# A Helical Minibinder for Adenylylsulfate Kinase

One phenylalanine gives this site its character: a large, flat, greasy ring on a helix of the target, adenylylsulfate kinase, a bacterial enzyme that adds a phosphate to adenylylsulfate. The binder is a minibinder of three short helices. Every structure and every verdict on binding below is computed, not measured.

Target sequence: MVIWIVGLSGTGKTTLATHVVEQIRQLNGKVVLLDGDVIRTLFGNDVDHTINGRLKNAERLSVLTKFLADQGIHVVAAVLSIFPEWRRWNRENIPDYSEVYLKASMQTLLRRDIKDLYAKAIKGEILNVVGVDIPFPEPVNPELVIENDIDLVDFQELTARIMNIAAVQKALGNA

Starting binder sequence: MPVDFDDDAEVARRLRAAEDDADDIFGSPGNRRVARQLLAFFFRNGIDPLSPEAKELFRKLFR

That phenylalanine is the target's F67. Along the same helix lie the target's V63 and L64, with the charged E59 and R60 near one end and the polar Q71 near the other. The target's L42 and F43 add a second greasy patch. In the starting design, the binder's helices 2 and 3 cover these surfaces, while its helix 1 makes no listed contact. Each step below changes the current lead, the best design so far.

## Helix 2 and helix 3 around F67

What happens when E19L, on the binder's helix 1, is combined with F42L, on its helix 2? The pair is a better predicted binder than the starting design, so both substitutions are carried forward. Position 19 has no lasting contact with the target before or after. The binder's F42 rests against the target's L64 and F67, whereas its replacement, leucine, keeps only F67. Elsewhere the binder's I47 gains Q71, but its L38 loses the target's L42 and F43. The contacts don't explain the gain, and the two substitutions can't be told apart.

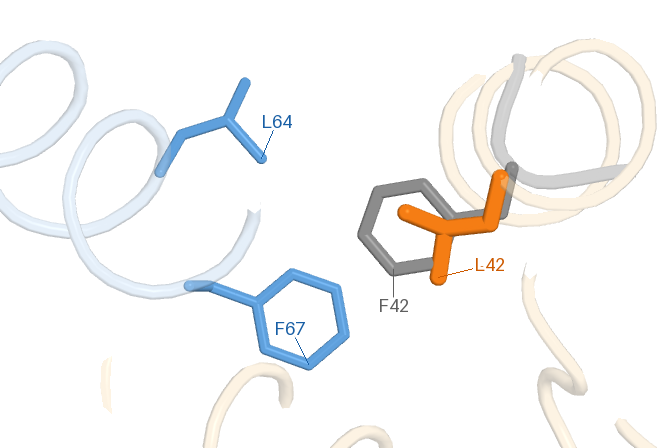
Close-up of F42L near the target's L64 and F67, with the old side chain in gray, the new one in orange and the target's residues in blue. These views use one predicted model apiece and draw its polar contacts as dashes; the text follows the consensus of the predictions, so the two can differ.

Could the same helix 2 position carry a positive charge, as in L42R? This substitution is predicted to be strongly damaging, and the current lead stays. The binder's leucine lies against the target's F67. With arginine, the model finds no placement it can trust, so no new contact can be read. A likely reason is that a charged side chain is poorly suited to a greasy aromatic surface.

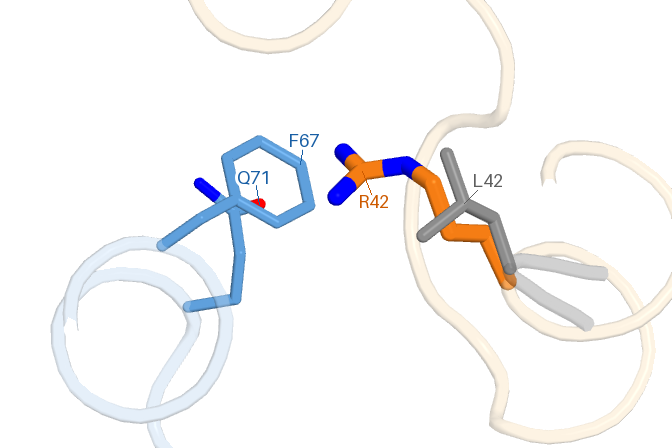
Close-up of L42R, laid onto the earlier design's pose, with the target's F67 and Q71.

Now consider L57I on helix 3, which swaps one greasy side chain for another of the same size. Does the binder notice? It is expected to hurt badly, and the lead is unchanged. The binder's L57 sits against the target's L64 and F67, but with isoleucine the predicted placement becomes unreliable. Since size and greasiness match, the difference probably lies in the shape of the side chain.

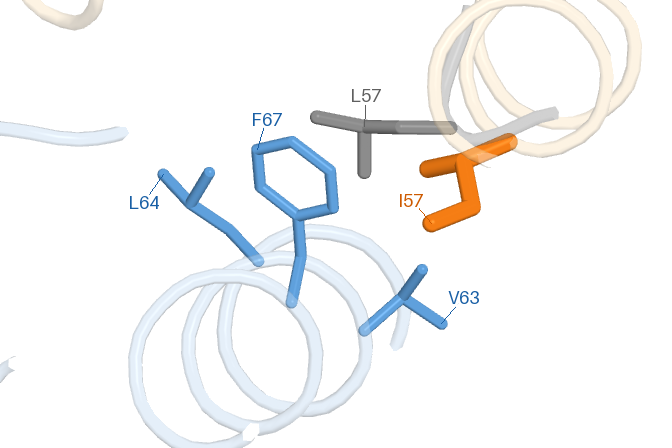
Close-up of L57I with the target's V63, L64 and F67.

## The L42 edge, the loop and the chain end

On helix 2, the binder's Q37 lies at the edge of the interface. What does a longer, charged side chain do there, in Q37R? The substitution is predicted to be tolerated, with no clear change, so it is not carried forward. Glutamine only grazes the target's T41 and L42, while arginine settles against L42. The extra contact may come from arginine's greater length, but it brings no clear predicted benefit here.

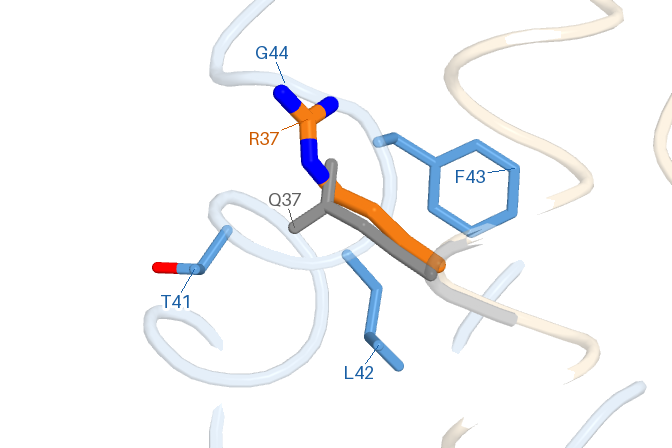
Close-up of Q37R with the target's T41, L42, F43 and G44.

What if lysine takes that position instead, in Q37K, along with I47M in the loop after helix 2 and R63K at the chain's end? Together the three are predicted to be severely damaging, and the lead holds. The new K37 rests against the target's L42, and M47 keeps the target's F67, Q71 and I73. The visible loss is at position 63, where arginine's salt bridge with the target's E59 disappears. Lysine is also positive, so charge alone can't account for that loss, and the blame can't be assigned to one substitution.

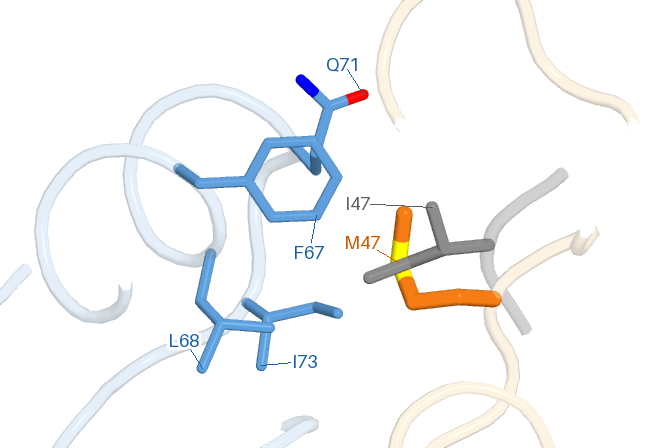
Close-up of I47M with the target's F67, L68, Q71 and I73.

## From helix 2 to the start of helix 3

At the start of helix 3, the binder's E53 is negative. Does reversing its charge, with E53R, suit the site? The variant is a far poorer predicted binder, and the lead stays as it is. The glutamate makes only fleeting contact with the target's F67 and Q71, and the arginine version has no dependable placement. Perhaps a long, charged side chain is hard to accommodate beside F67, though without a trusted pose this remains a guess.

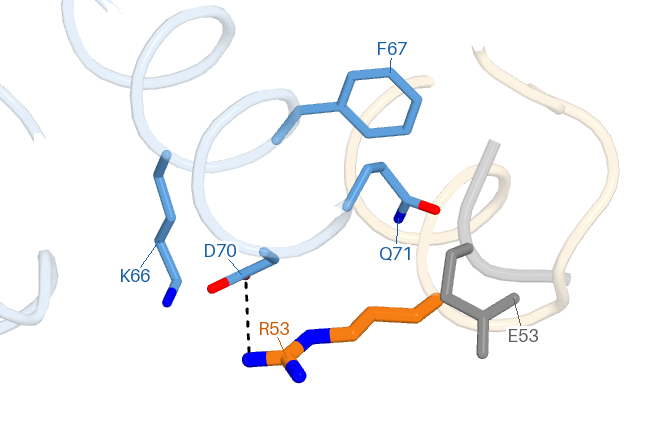
Close-up of E53R with the target's K66, F67, D70 and Q71.

Next door on helix 3 is a small alanine. What does a larger, greasier residue do in A54I? This substitution is expected to enhance affinity by a large margin, and it joins the lead. The binder's A54 merely skims the target's F67, while I54 settles firmly against it. On helix 2, the side chain of the binder's Q37 also gains a hydrogen bond to the backbone of the target's L42. Added greasy surface against an aromatic ring is a likely source of the improvement.

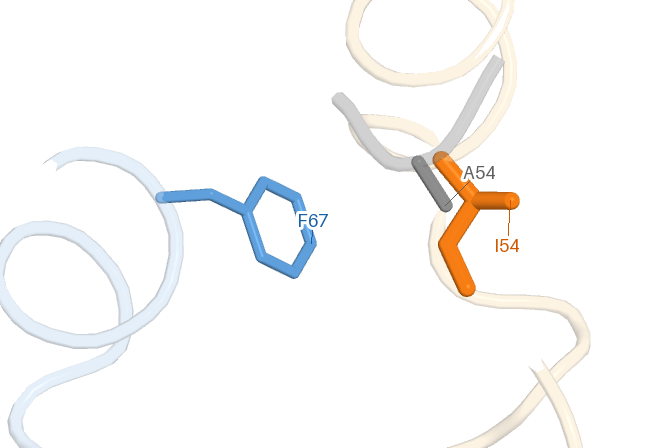
Close-up of A54I with the target's F67.

How do V34A and Q37R on helix 2 fare when joined by E53A on helix 3? The trio is predicted to be advantageous, and all three substitutions are carried forward. At position 34, alanine stays against the target's F43, as valine did. The side chain of R37 keeps the hydrogen bond to the backbone of the target's L42 and also rests against that residue. A53 lies on the target's F67, which E53 only grazed, while the binder's I47 gives up F67. An uncharged residue beside F67 may help, but the trio doesn't show which substitution matters.

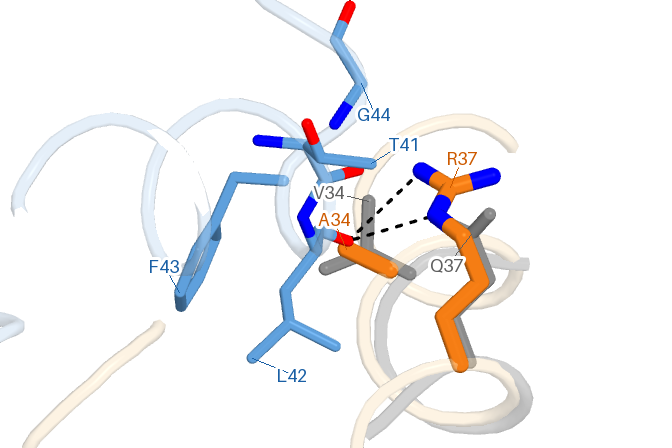
Close-up of V34A and Q37R with the target's T41, L42, F43 and G44.

## The V63 side and positions away from the target

Further along helix 3, can a slightly smaller greasy residue replace leucine, as in L61V? It is predicted to be tolerated, neither better nor worse to any clear degree, and the lead keeps its leucine. The binder's L61 touches the target's F43, R60 and V63; valine keeps F43 and V63 but lets go of R60. Nearby, the binder's I54 firms up against F67, and its L57 gains L64. Valine is probably greasy enough to hold most of this patch.

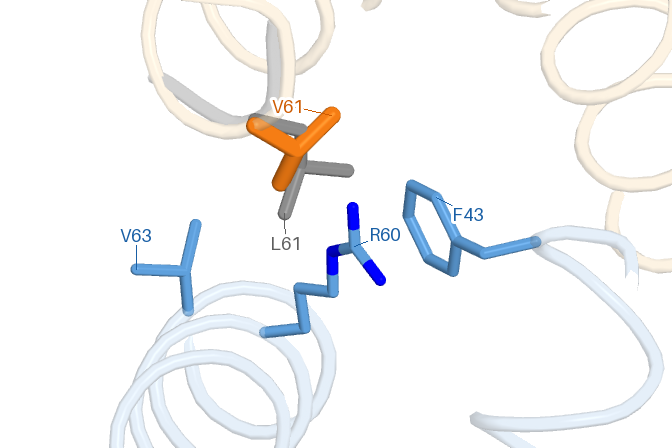
Close-up of L61V with the target's F43, R60 and V63.

Consider three substitutions at once: L50A in the loop, then I54A and K60E on helix 3. Do they add up to a gain? They make a poorer predicted binder, and the lead remains. Position 50 has no lasting contact in either version, and position 60 stays against the target's V63 despite its reversed charge. A54 still reaches the target's F67, yet A53 loses its hold there. Other contacts move both ways, so they don't settle the cause, and the substitutions share the result.

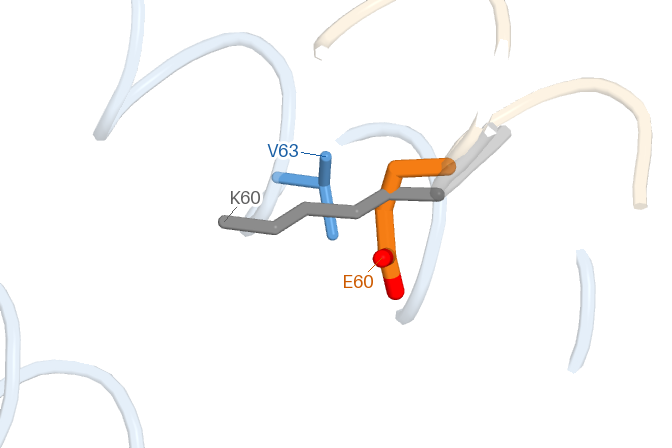
Close-up of K60E, made with L50A and I54A, near the target's V63.

What follows when F43R, on the binder's helix 2, is paired with K60E on helix 3? The pair is expected to hurt, so neither substitution is kept. The binder's residue 43 doesn't hold on to the target as phenylalanine or as arginine, and position 60 keeps the target's V63. The binder's I47 and I54 even gain firmer contact with F67. The contacts therefore don't explain the loss; a charge replacing an aromatic ring may disturb the binder itself.

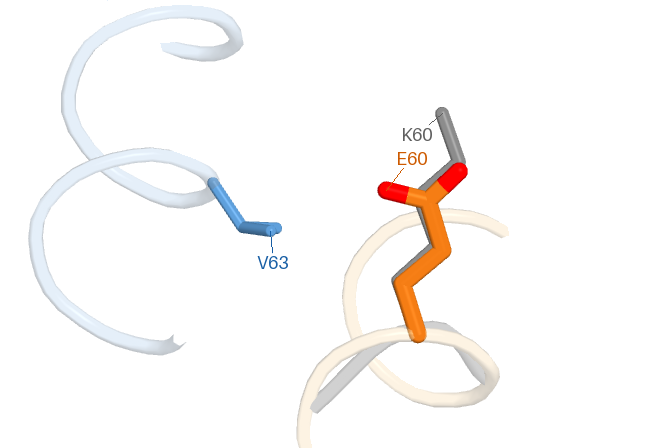
Close-up of K60E, made with F43R, near the target's V63.

Is the leucine on helix 1 worth keeping? This step makes L19A together with I54A and K60E on helix 3. The result is a poorer predicted binder, and the lead is untouched. Position 19 meets nothing on the target in either form. E60 stays by the target's V63 and A54 rests on F67, while A53 leaves F67 and the binder's L38 leaves L64. Less greasy bulk at two positions might contribute, but the three substitutions aren't separated.

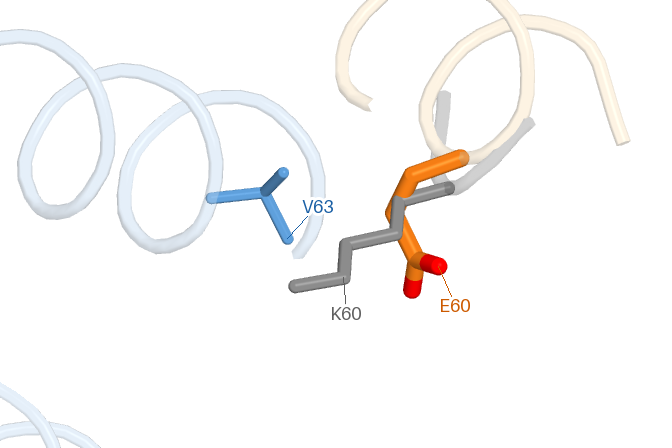
Close-up of K60E, made with L19A and I54A, near the target's V63.

## The loop, the salt bridge and the outer faces

Suppose the loop residue becomes acidic, in I47E, while helix 3 takes L61I and the chain end takes R63Q. How does the interface respond? The trio is predicted to be severely damaging, and the lead stands. Before the step, the binder's I47 touches the target's Q71 and I73, L61 covers F43, R60 and V63, and R63 forms a salt bridge with E59. Afterward, none of the three new residues has a trustworthy placement. Neutral glutamine can't form that salt bridge, which is one likely cost among several.

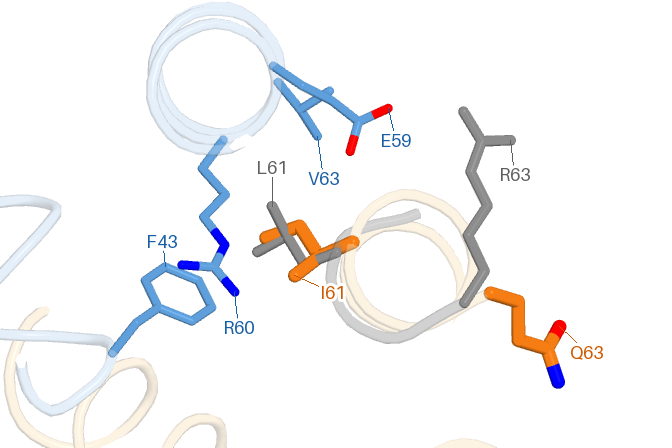
Close-up of L61I and R63Q with the target's F43, E59, R60 and V63.

What if R33A, on helix 2, joins I54A on helix 3? The pair is expected to reduce affinity, and the lead is kept. Position 33 has no lasting contact with the target in either form. Position 54 makes only marginal contact with the target's F67 both before and after, while the binder's I47 gains F67. These contacts offer no explanation, and the pair doesn't isolate either substitution.

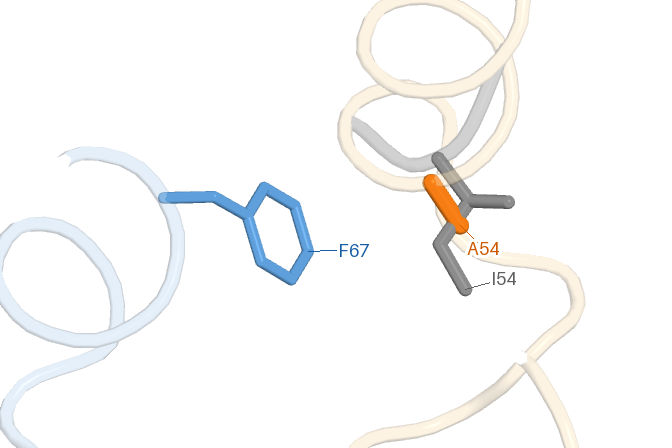
Close-up of I54A, made with R33A, near the target's F67.

Helix 1 offers another small residue. Does filling it out with A18L do anything for binding? It is a poorer predicted binder, so alanine stays. Neither side chain meets the target, and the only listed change is that the binder's I47 gains F67. The contacts can't account for the loss. The bulkier leucine may crowd the binder's own structure, although that is only an inference.

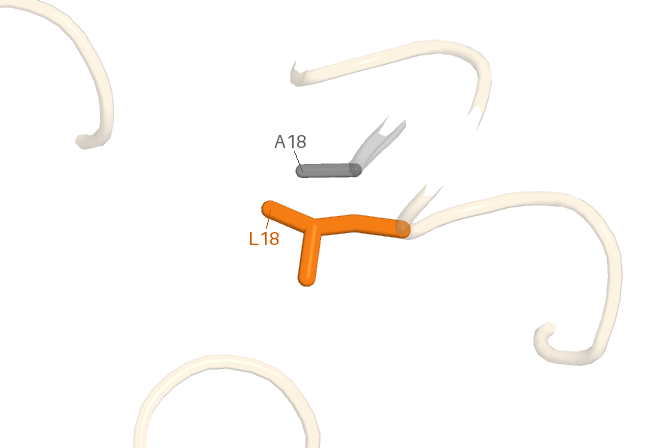
Close-up of A18L, where no target residue is close enough to be drawn.

Position 57 returns on helix 3, this time with a much smaller side chain: L57A, combined with K60E. Can alanine do leucine's work? The pair is expected to hurt badly, and the lead doesn't change. Alanine still touches the target's F67, the binder's I54 firms up there, and E60 keeps V63. The smaller side chain probably covers less greasy surface, though the paired substitution leaves some doubt.

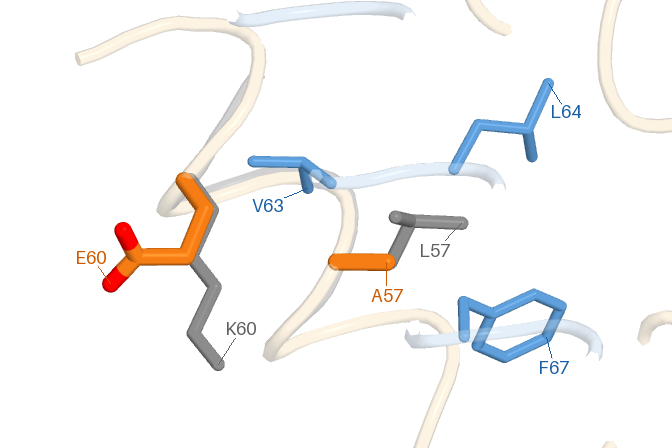
Close-up of L57A and K60E with the target's V63, L64 and F67.

How does the site take to new rings in the loop and at the chain end, through I47H, S51Y and R63H? Together they are predicted to be strongly damaging, and the lead holds. In the lead, the binder's I47 touches the target's Q71 and I73, S51 just reaches Q71, and R63 pairs with E59. None of the replacements is placed reliably. Losing the firm charge of arginine may weaken the pairing with E59, but positions 47 and 63 have changed together each time, so their effects remain tangled.

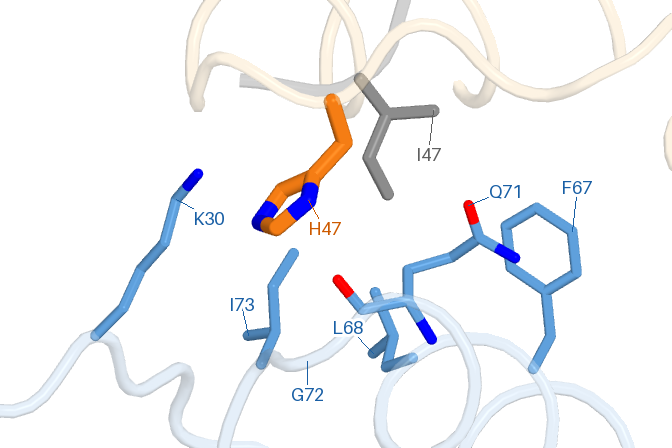
Close-up of I47H, laid onto the earlier design's pose, with the target's K30, F67, L68, Q71, G72 and I73.

## Helix 3 between F67 and V63

What does I54A do on its own in the current lead? It is a far poorer predicted binder, and isoleucine stays. Both side chains only skim the target's F67, while the binder's F41 gains L68 and its I47 gains F67. The listed contacts don't explain so large a drop. Isoleucine's greater greasy bulk is a plausible reason, in keeping with the earlier gain from A54I.

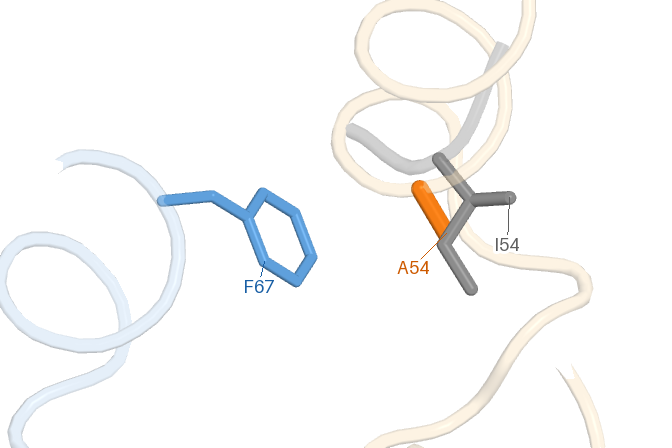
Close-up of I54A with the target's F67.

And K60E alone, which turns a positive side chain negative? It is predicted to be tolerated, with no clear change, and lysine is retained. Both residues lie against the target's V63. This contact seems to depend little on the sign of the charge, and the losses seen when K60E came with other substitutions probably arise mostly from its partners.

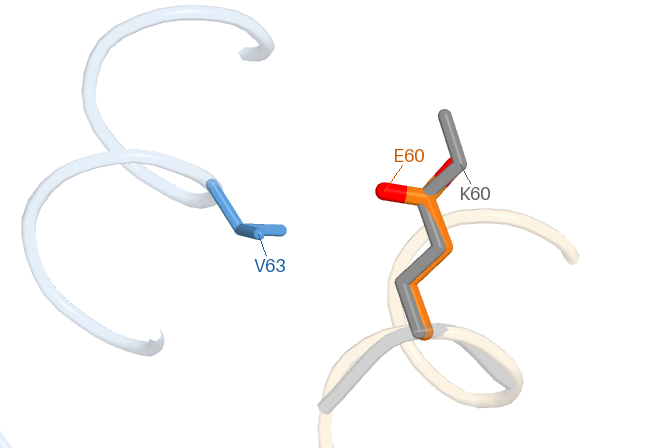
Close-up of K60E with the target's V63.

## The final design

The overall best is the lead that combines E19L, V34A, Q37R, F42L, E53A and A54I. It is a far better predicted binder than the starting design.

Final binder sequence: MPVDFDDDAEVARRLRAALDDADDIFGSPGNRRAARRLLAFLFRNGIDPLSPAIKELFRKLFR

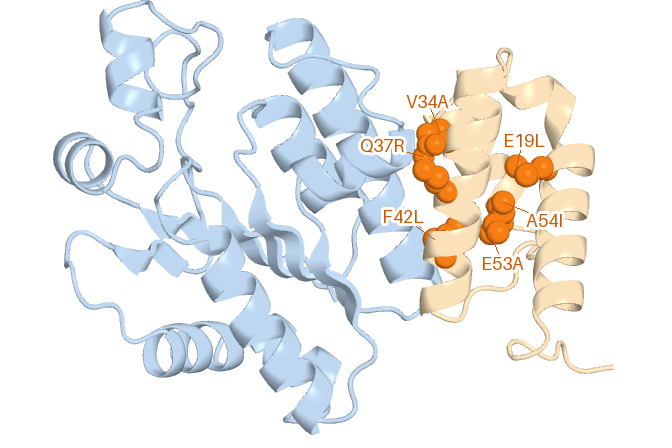
The whole final complex, with the target in pale blue, the binder in pale orange, and the side chains that differ from the start as orange spheres.

## What this target wants from a binder

Above all, the predictions favor a greasy, well-shaped cover for the target's F67. The binder's L42 and L57 carry much of it. Arginine at 42 is strongly disfavored, and at 57 isoleucine fails, as does alanine when paired with K60E. Position 54 favors isoleucine over alanine, although its modelled contact in the final design is slight. Position 53 appears to suit a small, neutral alanine better than a long, charged arginine, but alanine's benefit was seen only in company.

Around the target's L42 and F43, the binder needs a compact residue at 34 and a side chain at 37 that can reach the backbone of the target's L42. Arginine does this in the final design, though Q37R showed no clear benefit when made alone in an earlier lead. Toward the target's V63, leucine at 61 works and valine is tolerated, while position 60 accepts either charge.

At the edges, the predictions favor keeping the loop's I47 and the salt bridge between the binder's R63 and the target's E59. Every combination that changed both was badly disfavored, so their separate worth is unknown. The main things to avoid are charge against F67, lost greasy bulk on helix 3, and the assumption that residues away from the target are free to change: A18L is predicted to hurt without touching the target at all.